# Substitutions in an antibody Fv against a GntR-type protein

This site asks a binder to pair with closely spaced acidic and basic side chains while also covering nonpolar groups and exposed backbone. The target is an HTH GntR-type domain-containing protein from Nonomuraea, possibly a single domain of it, and the site spans helix, loop and strand. None of these binders has been made or assayed, so all structures and binding effects are predictions.

Target sequence: MSGRGTFVGPEDVPRVSRTVRPYERIAADIAQRIRAGELRPDFPIPSETTLMQQYDVAKGTVRRAVALLRGQGWVFTVEKRGSYVSQSEDWPEG

Starting Fv, the first lead: VH: QVQLVQSGSELKKPGASVKVSCKASEYTFKNFGMNWVKQAPGQGFEWMGWITSYGGKTTYAQGFTGRFVFSLDTSVSTAYLQISSLKAEDTATYYCANIYSPSKRYWGQGTTVTVSS VL: DVVMTQTPPSLPVNPGEPASISCRSSQSVTDSNGDTYLHWYLQKPGQSPQLLIYKISNRLSGVPDRFSGSGSGTDFTLKISWVEAEDVGVYFCSQETQNSSTFGGGTKLEIK

Binder residues are labelled HC (heavy chain) or LC (light chain) and numbered sequentially along each chain, without an antibody numbering scheme. Unlabelled residues belong to the target.

## HC G33P + HC Y54W + LC N33Y

This mutant has lower predicted affinity than the starting lead. In CDR-H1, HC Pro33 rests against Gly37, where the glycine made a backbone hydrogen bond with Ala36. In CDR-H2, HC Trp54 lies against Arg35 and Ala36, giving up the tyrosine's hydrogen bond to Asp29. LC Tyr33 in CDR-L1 still bonds to Arg81 and adds contact with Pro44. The lost hydrogen bonds may contribute, but no substitution is isolated.

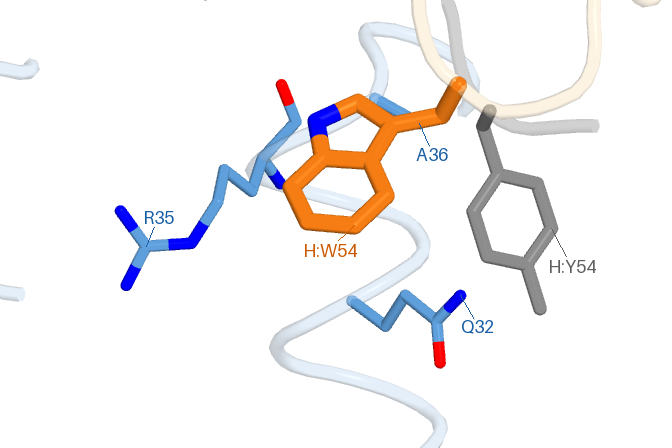
HC Y54W near Gln32, Arg35 and Ala36, with the old binder overlaid on the new pose, the old side chain gray, the new one orange and target residues blue. Each close-up shows one of several predicted models, with close polar atoms joined by dashes; the discussion ignores those that don't recur across predictions.

## HC T52Y + LC T97S + LC Q98E

The result is a predicted loss. HC Tyr52 keeps the threonine's contact with Glu38 and adds Gly37, while LC Ser97 in CDR-L3 retains a backbone bond to Arg40. LC Gln98 hydrogen-bonded to Glu38 and Arg40, but its replacement only grazes the loop. Glutamate cannot donate a hydrogen bond as the amide can, which is one possible cause.

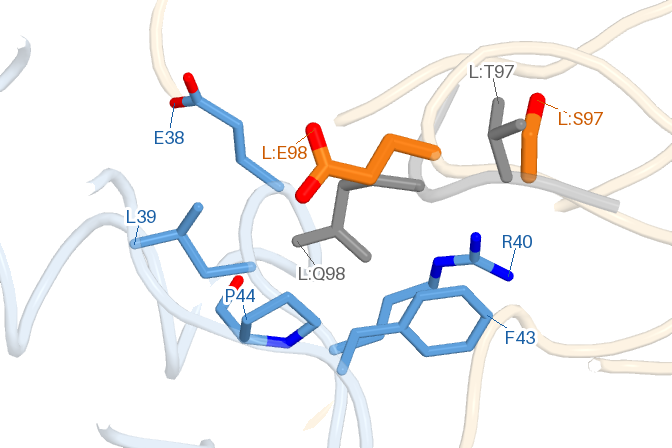
LC Q98E + LC T97S beside Glu38, Arg40 and Phe43.

## LC Y37S

Predicted affinity falls sharply. LC Tyr37, in CDR-L1, lies against Phe43 and hydrogen-bonds to the Asp42 backbone. With serine there is no reliable model of the complex. Serine keeps a hydroxyl but has neither the reach nor the nonpolar surface of the ring, so it probably leaves Phe43 uncovered.

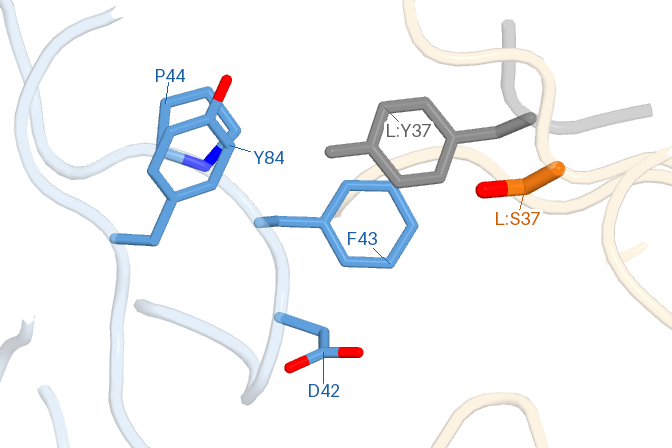
LC Y37S with Asp42, Phe43 and Pro44.

## LC E96M + LC Q98D

This pair brings a large predicted loss, with no dependable binding geometry. In the current lead, LC Glu96 forms a salt bridge with Arg40, and both it and LC Gln98 touch Phe43. Methionine removes the charge, while aspartate is shorter than glutamine and lacks its donor group. Either could undermine the hold of CDR-L3 on the target loop.

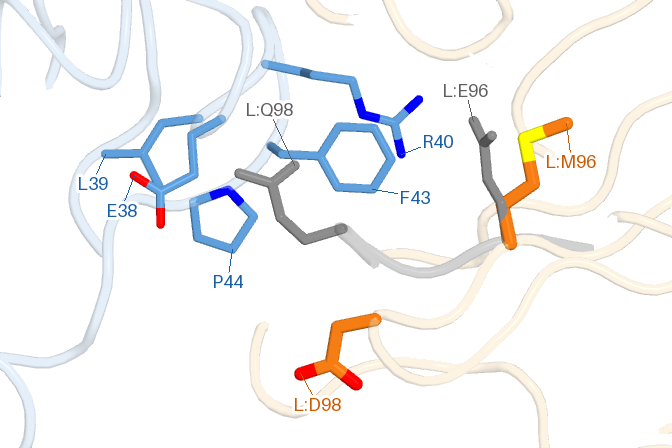
LC Q98D + LC E96M overlaid on the earlier pose, near Glu38, Arg40 and Phe43.

## HC S53P + LC D35E + LC Y37G

Predicted affinity is far lower, and the mutant cannot be placed with confidence. HC Ser53 only brushes Ala36 in the current lead, whereas LC Asp35 pairs with Arg81 and hydrogen-bonds to Tyr84. Glutamate preserves that charge at a longer reach. Removing the LC Tyr37 ring could be enough to explain the result, given the serine mutant.

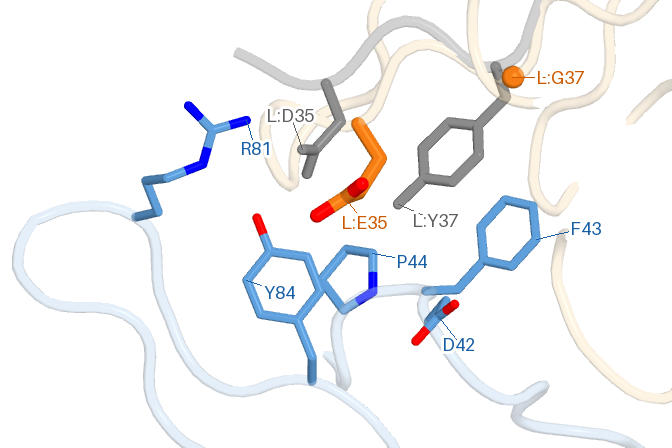
LC D35E + LC Y37G overlaid on the earlier pose, with Phe43, Arg81 and Tyr84.

## HC G33A + LC S32D

These substitutions give a predicted gain, and the mutant becomes the current lead. HC Ala33 trades the glycine's backbone bond with Ala36 for contact with Gly37, whose lack of a side chain may leave room for a methyl group. Nearby, HC Lys30 and HC Asn31 reach Trp91, although HC Lys104 loses its salt bridge with Glu89. LC residue 32 has no lasting target contact before or after. The contacts favor alanine as the cause but cannot establish it.

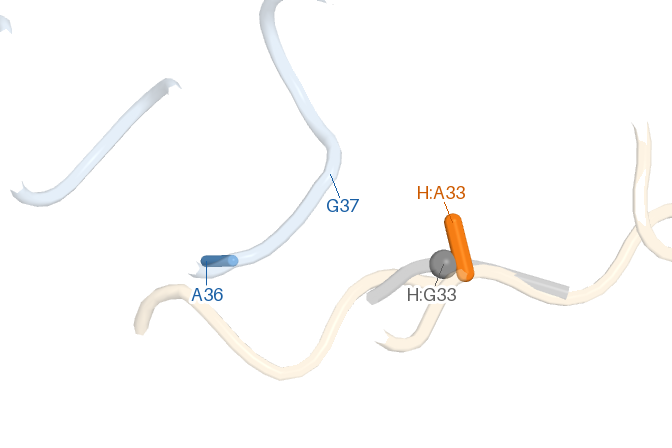
HC G33A next to Ala36 and Gly37.

## HC N31R + LC Y37I

A large predicted loss follows, leaving no trustworthy complex. HC Asn31 sits against Gly37 and Trp91 in the current lead, where a long, charged arginine might fit poorly. LC Ile37 is nonpolar, but its branched shape is unlikely to reproduce the flat ring against Phe43 and Pro44.

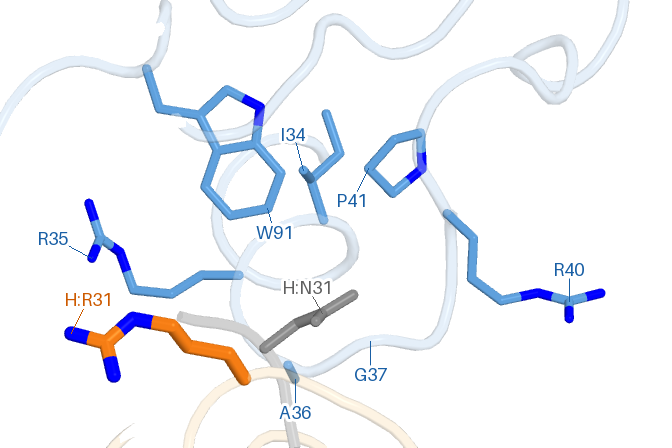
HC N31R overlaid on the earlier pose, near Arg35, Gly37 and Trp91.

## HC Y54W + LC Y37N

Predicted affinity drops steeply, and the binding mode is unresolved. The substitutions remove both the HC Tyr54 hydroxyl that bonds to Asp29 and the LC ring that covers Phe43. Asparagine can form hydrogen bonds but offers little nonpolar surface. The two effects cannot be separated here.

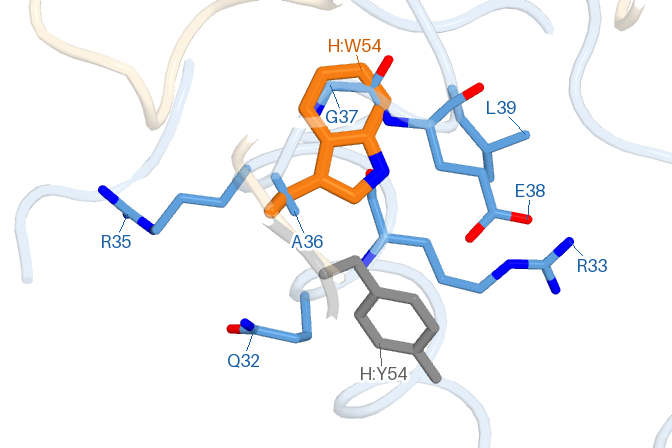
HC Y54W overlaid on the earlier pose, beside Gln32, Arg33 and Ala36.

## LC Y37F

Predicted affinity is higher, making this mutant the current lead. LC Phe37 keeps the contacts with Phe43 and Pro44 and gives up the hydrogen bond to the Asp42 backbone. The ring therefore appears to be the useful part of tyrosine. A partly buried hydroxyl may cost more in lost hydration than its bond repays, though the contacts alone do not show why removing it helps.

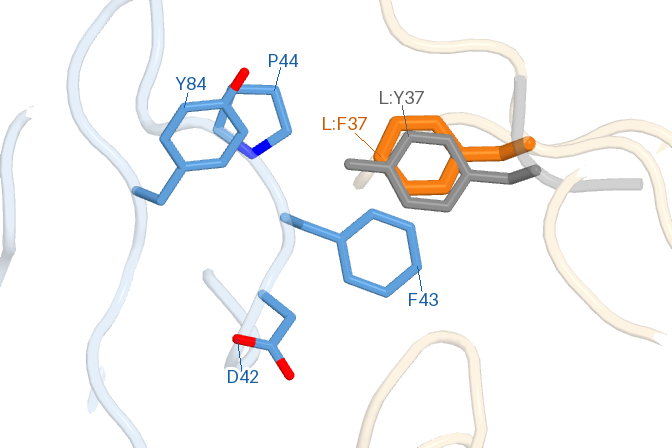
LC Y37F with Asp42, Phe43 and Pro44.

## HC T58P + HC I99K + HC R105Q

The combination yields a predicted gain and is carried forward as the current lead. HC Lys99, in CDR-H3, makes the same backbone bond to Arg40 as isoleucine did. HC positions 58 and 105 have no persistent target contact in either form. Elsewhere, the salt bridge from LC Glu96 to Arg40 is regained, while that from HC Lys57 to Glu38 is lost. An indirect effect on loop shape is plausible, but no single substitution can be credited.

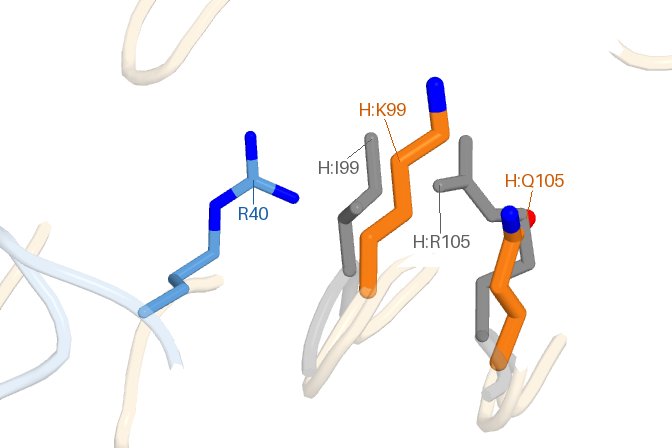
HC I99K + HC R105Q, shown with Arg40.

## HC T52L + LC E96N

This mutant shows a large predicted loss and no convincing bound arrangement. HC Leu52 puts a larger, wholly nonpolar group where threonine meets the acidic Glu38. LC Asn96 cannot form the salt bridge with Arg40. As with methionine at that position, the missing charge is a likely factor, though neither is tested alone.

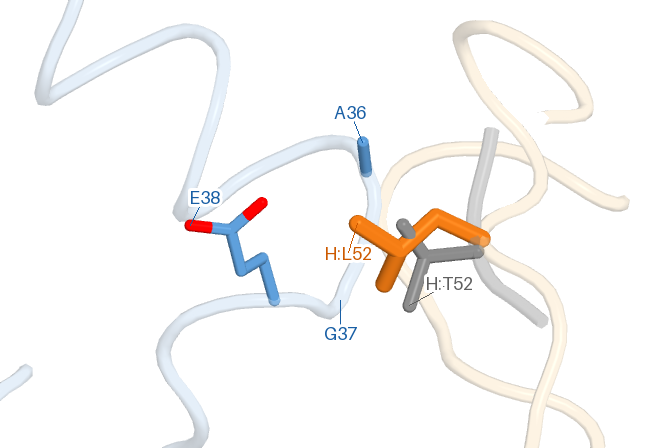
HC T52L overlaid on the earlier pose, near Ala36, Gly37 and Glu38.

## HC W50G + HC S101H

Predicted affinity is much lower. HC His101, in CDR-H3, keeps the serine's contact with Pro41, adds Asp42 and hydrogen-bonds to Gln87. HC Gly50 loses the contact that tryptophan made with Glu38. Deleting so large a ring may also leave a cavity in the binder, but histidine could be unfavorable too, despite its new contacts.

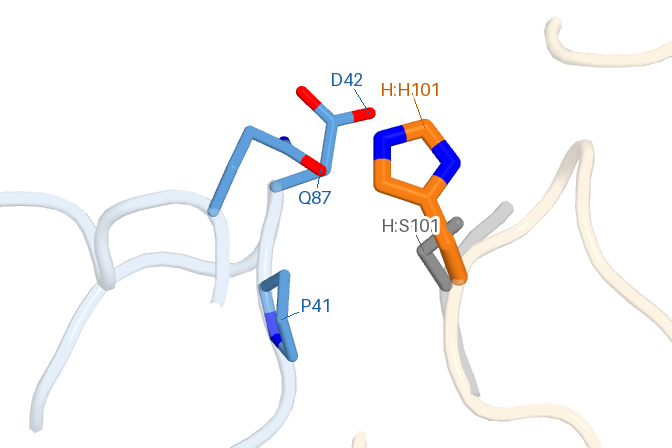
HC S101H with Pro41, Asp42 and Gln87, the old binder overlaid on the new pose.

## LC G34N

Predicted affinity is essentially unchanged, so the current lead stays. Glycine and asparagine both hydrogen-bond to Arg81 through their own backbone. The new side chain adds no contact, which probably explains the neutral result.

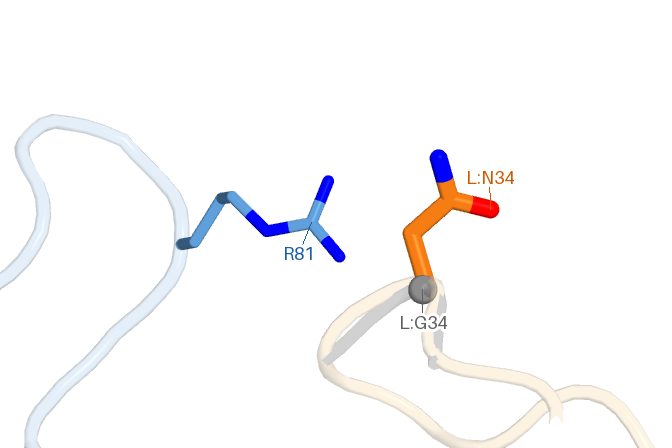
LC G34N beside Arg81.

## HC Y54W

On its own, this substitution gives a predicted loss. HC Trp54 still lies against Gln32, Arg33 and Glu38 and also touches Ala36, but all contact with Asp29 is gone. The indole NH apparently cannot stand in for the tyrosine hydroxyl as a donor to that carboxylate. This may account for part of the loss in the earlier mutants carrying it.

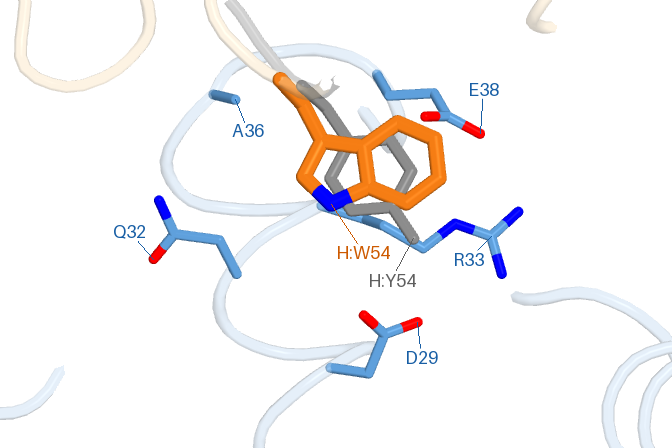
HC Y54W with Asp29, Gln32, Arg33 and Glu38.

## HC F32Y + LC F37L

The predicted loss is large, and no complex is modelled reliably. HC Phe32 makes only glancing contact with Ala36 and Gly37, so the effect of an added hydroxyl is unclear. LC Leu37 removes the aromatic face from Phe43 and Pro44. Together with the isoleucine mutant, this suggests that nonpolar character alone is insufficient there.

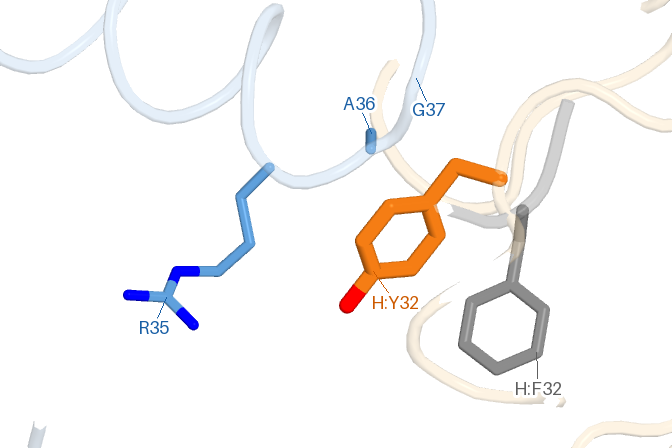
HC F32Y overlaid on the earlier pose, near Arg35, Ala36 and Gly37.

## HC K99Y + LC F37Y

There is no appreciable change in predicted affinity, and the current lead is retained. HC Tyr99 preserves the backbone bond to Arg40, and LC Tyr37 restores the bond to the Asp42 backbone. Salt bridges form from HC Lys104 to Glu89 and from LC Lys55 to Asp42. Since phenylalanine was preferred at LC position 37 earlier, opposing effects may cancel here.

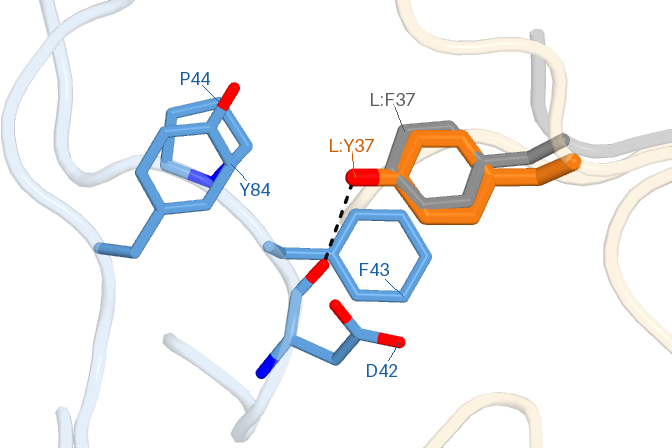
LC F37Y beside Asp42, Phe43 and Pro44.

## HC F32I + HC S101I

Predicted affinity is far below that of the current lead. The direct contacts hardly change: HC Ile32 skims Ala36 and Gly37, and HC Ile101 still meets Pro41. However, neighboring HC Tyr100 loses its hydrogen bonds with Ser88. The branched side chains may reshape the heavy-chain loops, although the contacts do not reveal which is responsible.

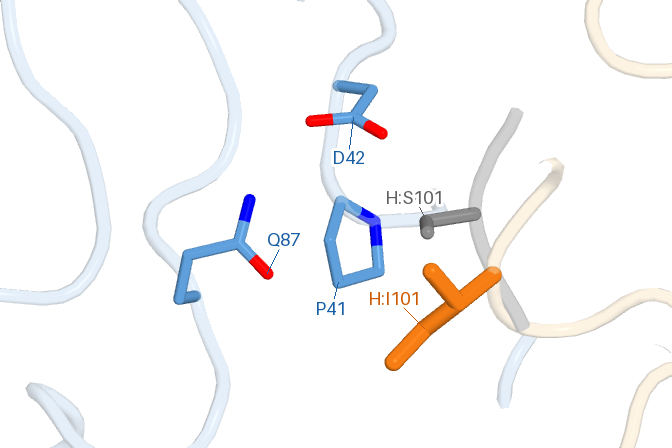
HC S101I with Pro41, Asp42 and Gln87.

## The final lead and what the target wants

The best design carries HC G33A + HC T58P + HC I99K + HC R105Q and LC S32D + LC Y37F. Its interface is modelled with confidence, and its predicted affinity is far higher than that of the starting Fv.

Final sequence: VH: QVQLVQSGSELKKPGASVKVSCKASEYTFKNFAMNWVKQAPGQGFEWMGWITSYGGKPTYAQGFTGRFVFSLDTSVSTAYLQISSLKAEDTATYYCANKYSPSKQYWGQGTTVTVSS VL: DVVMTQTPPSLPVNPGEPASISCRSSQSVTDDNGDTFLHWYLQKPGQSPQLLIYKISNRLSGVPDRFSGSGSGTDFTLKISWVEAEDVGVYFCSQETQNSSTFGGGTKLEIK

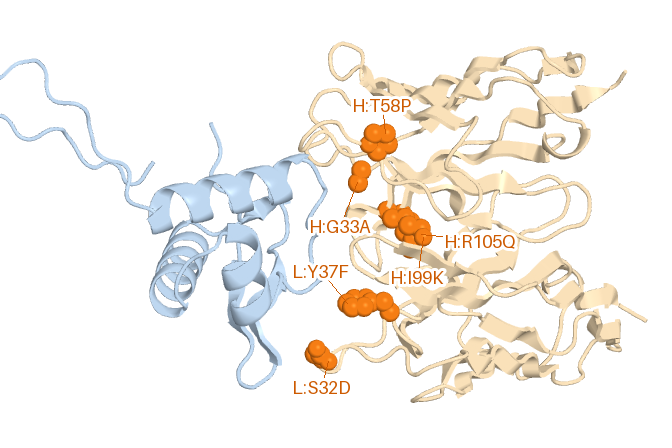
The whole final complex, with the target pale blue, the binder pale orange and side chains that differ from the start as orange spheres.

The predictions favor a binder built around the target loop from Gly37 to Pro44. The clearest preference is for an aromatic ring at LC position 37 against Phe43 and Pro44, with phenylalanine ahead of tyrosine in the direct comparison. At HC position 54 they favor tyrosine, whose hydroxyl reaches Asp29.

On less direct evidence, they favor LC Glu96 and LC Gln98 at Arg40, LC Asp35 at Arg81 and Tyr84, and HC Trp50 and HC Thr52 at Glu38. Small residues appear to suit HC position 33, by Gly37, and HC position 101, by Pro41. LC position 34 and HC position 99 bond through their backbone and seem more tolerant.

The predictions argue against a nonaromatic residue at LC position 37 and tryptophan at HC position 54. Judging only from combined substitutions, they also disfavor a neutral residue at LC position 96, an acid at LC position 98, and added bulk at HC positions 52 and 101.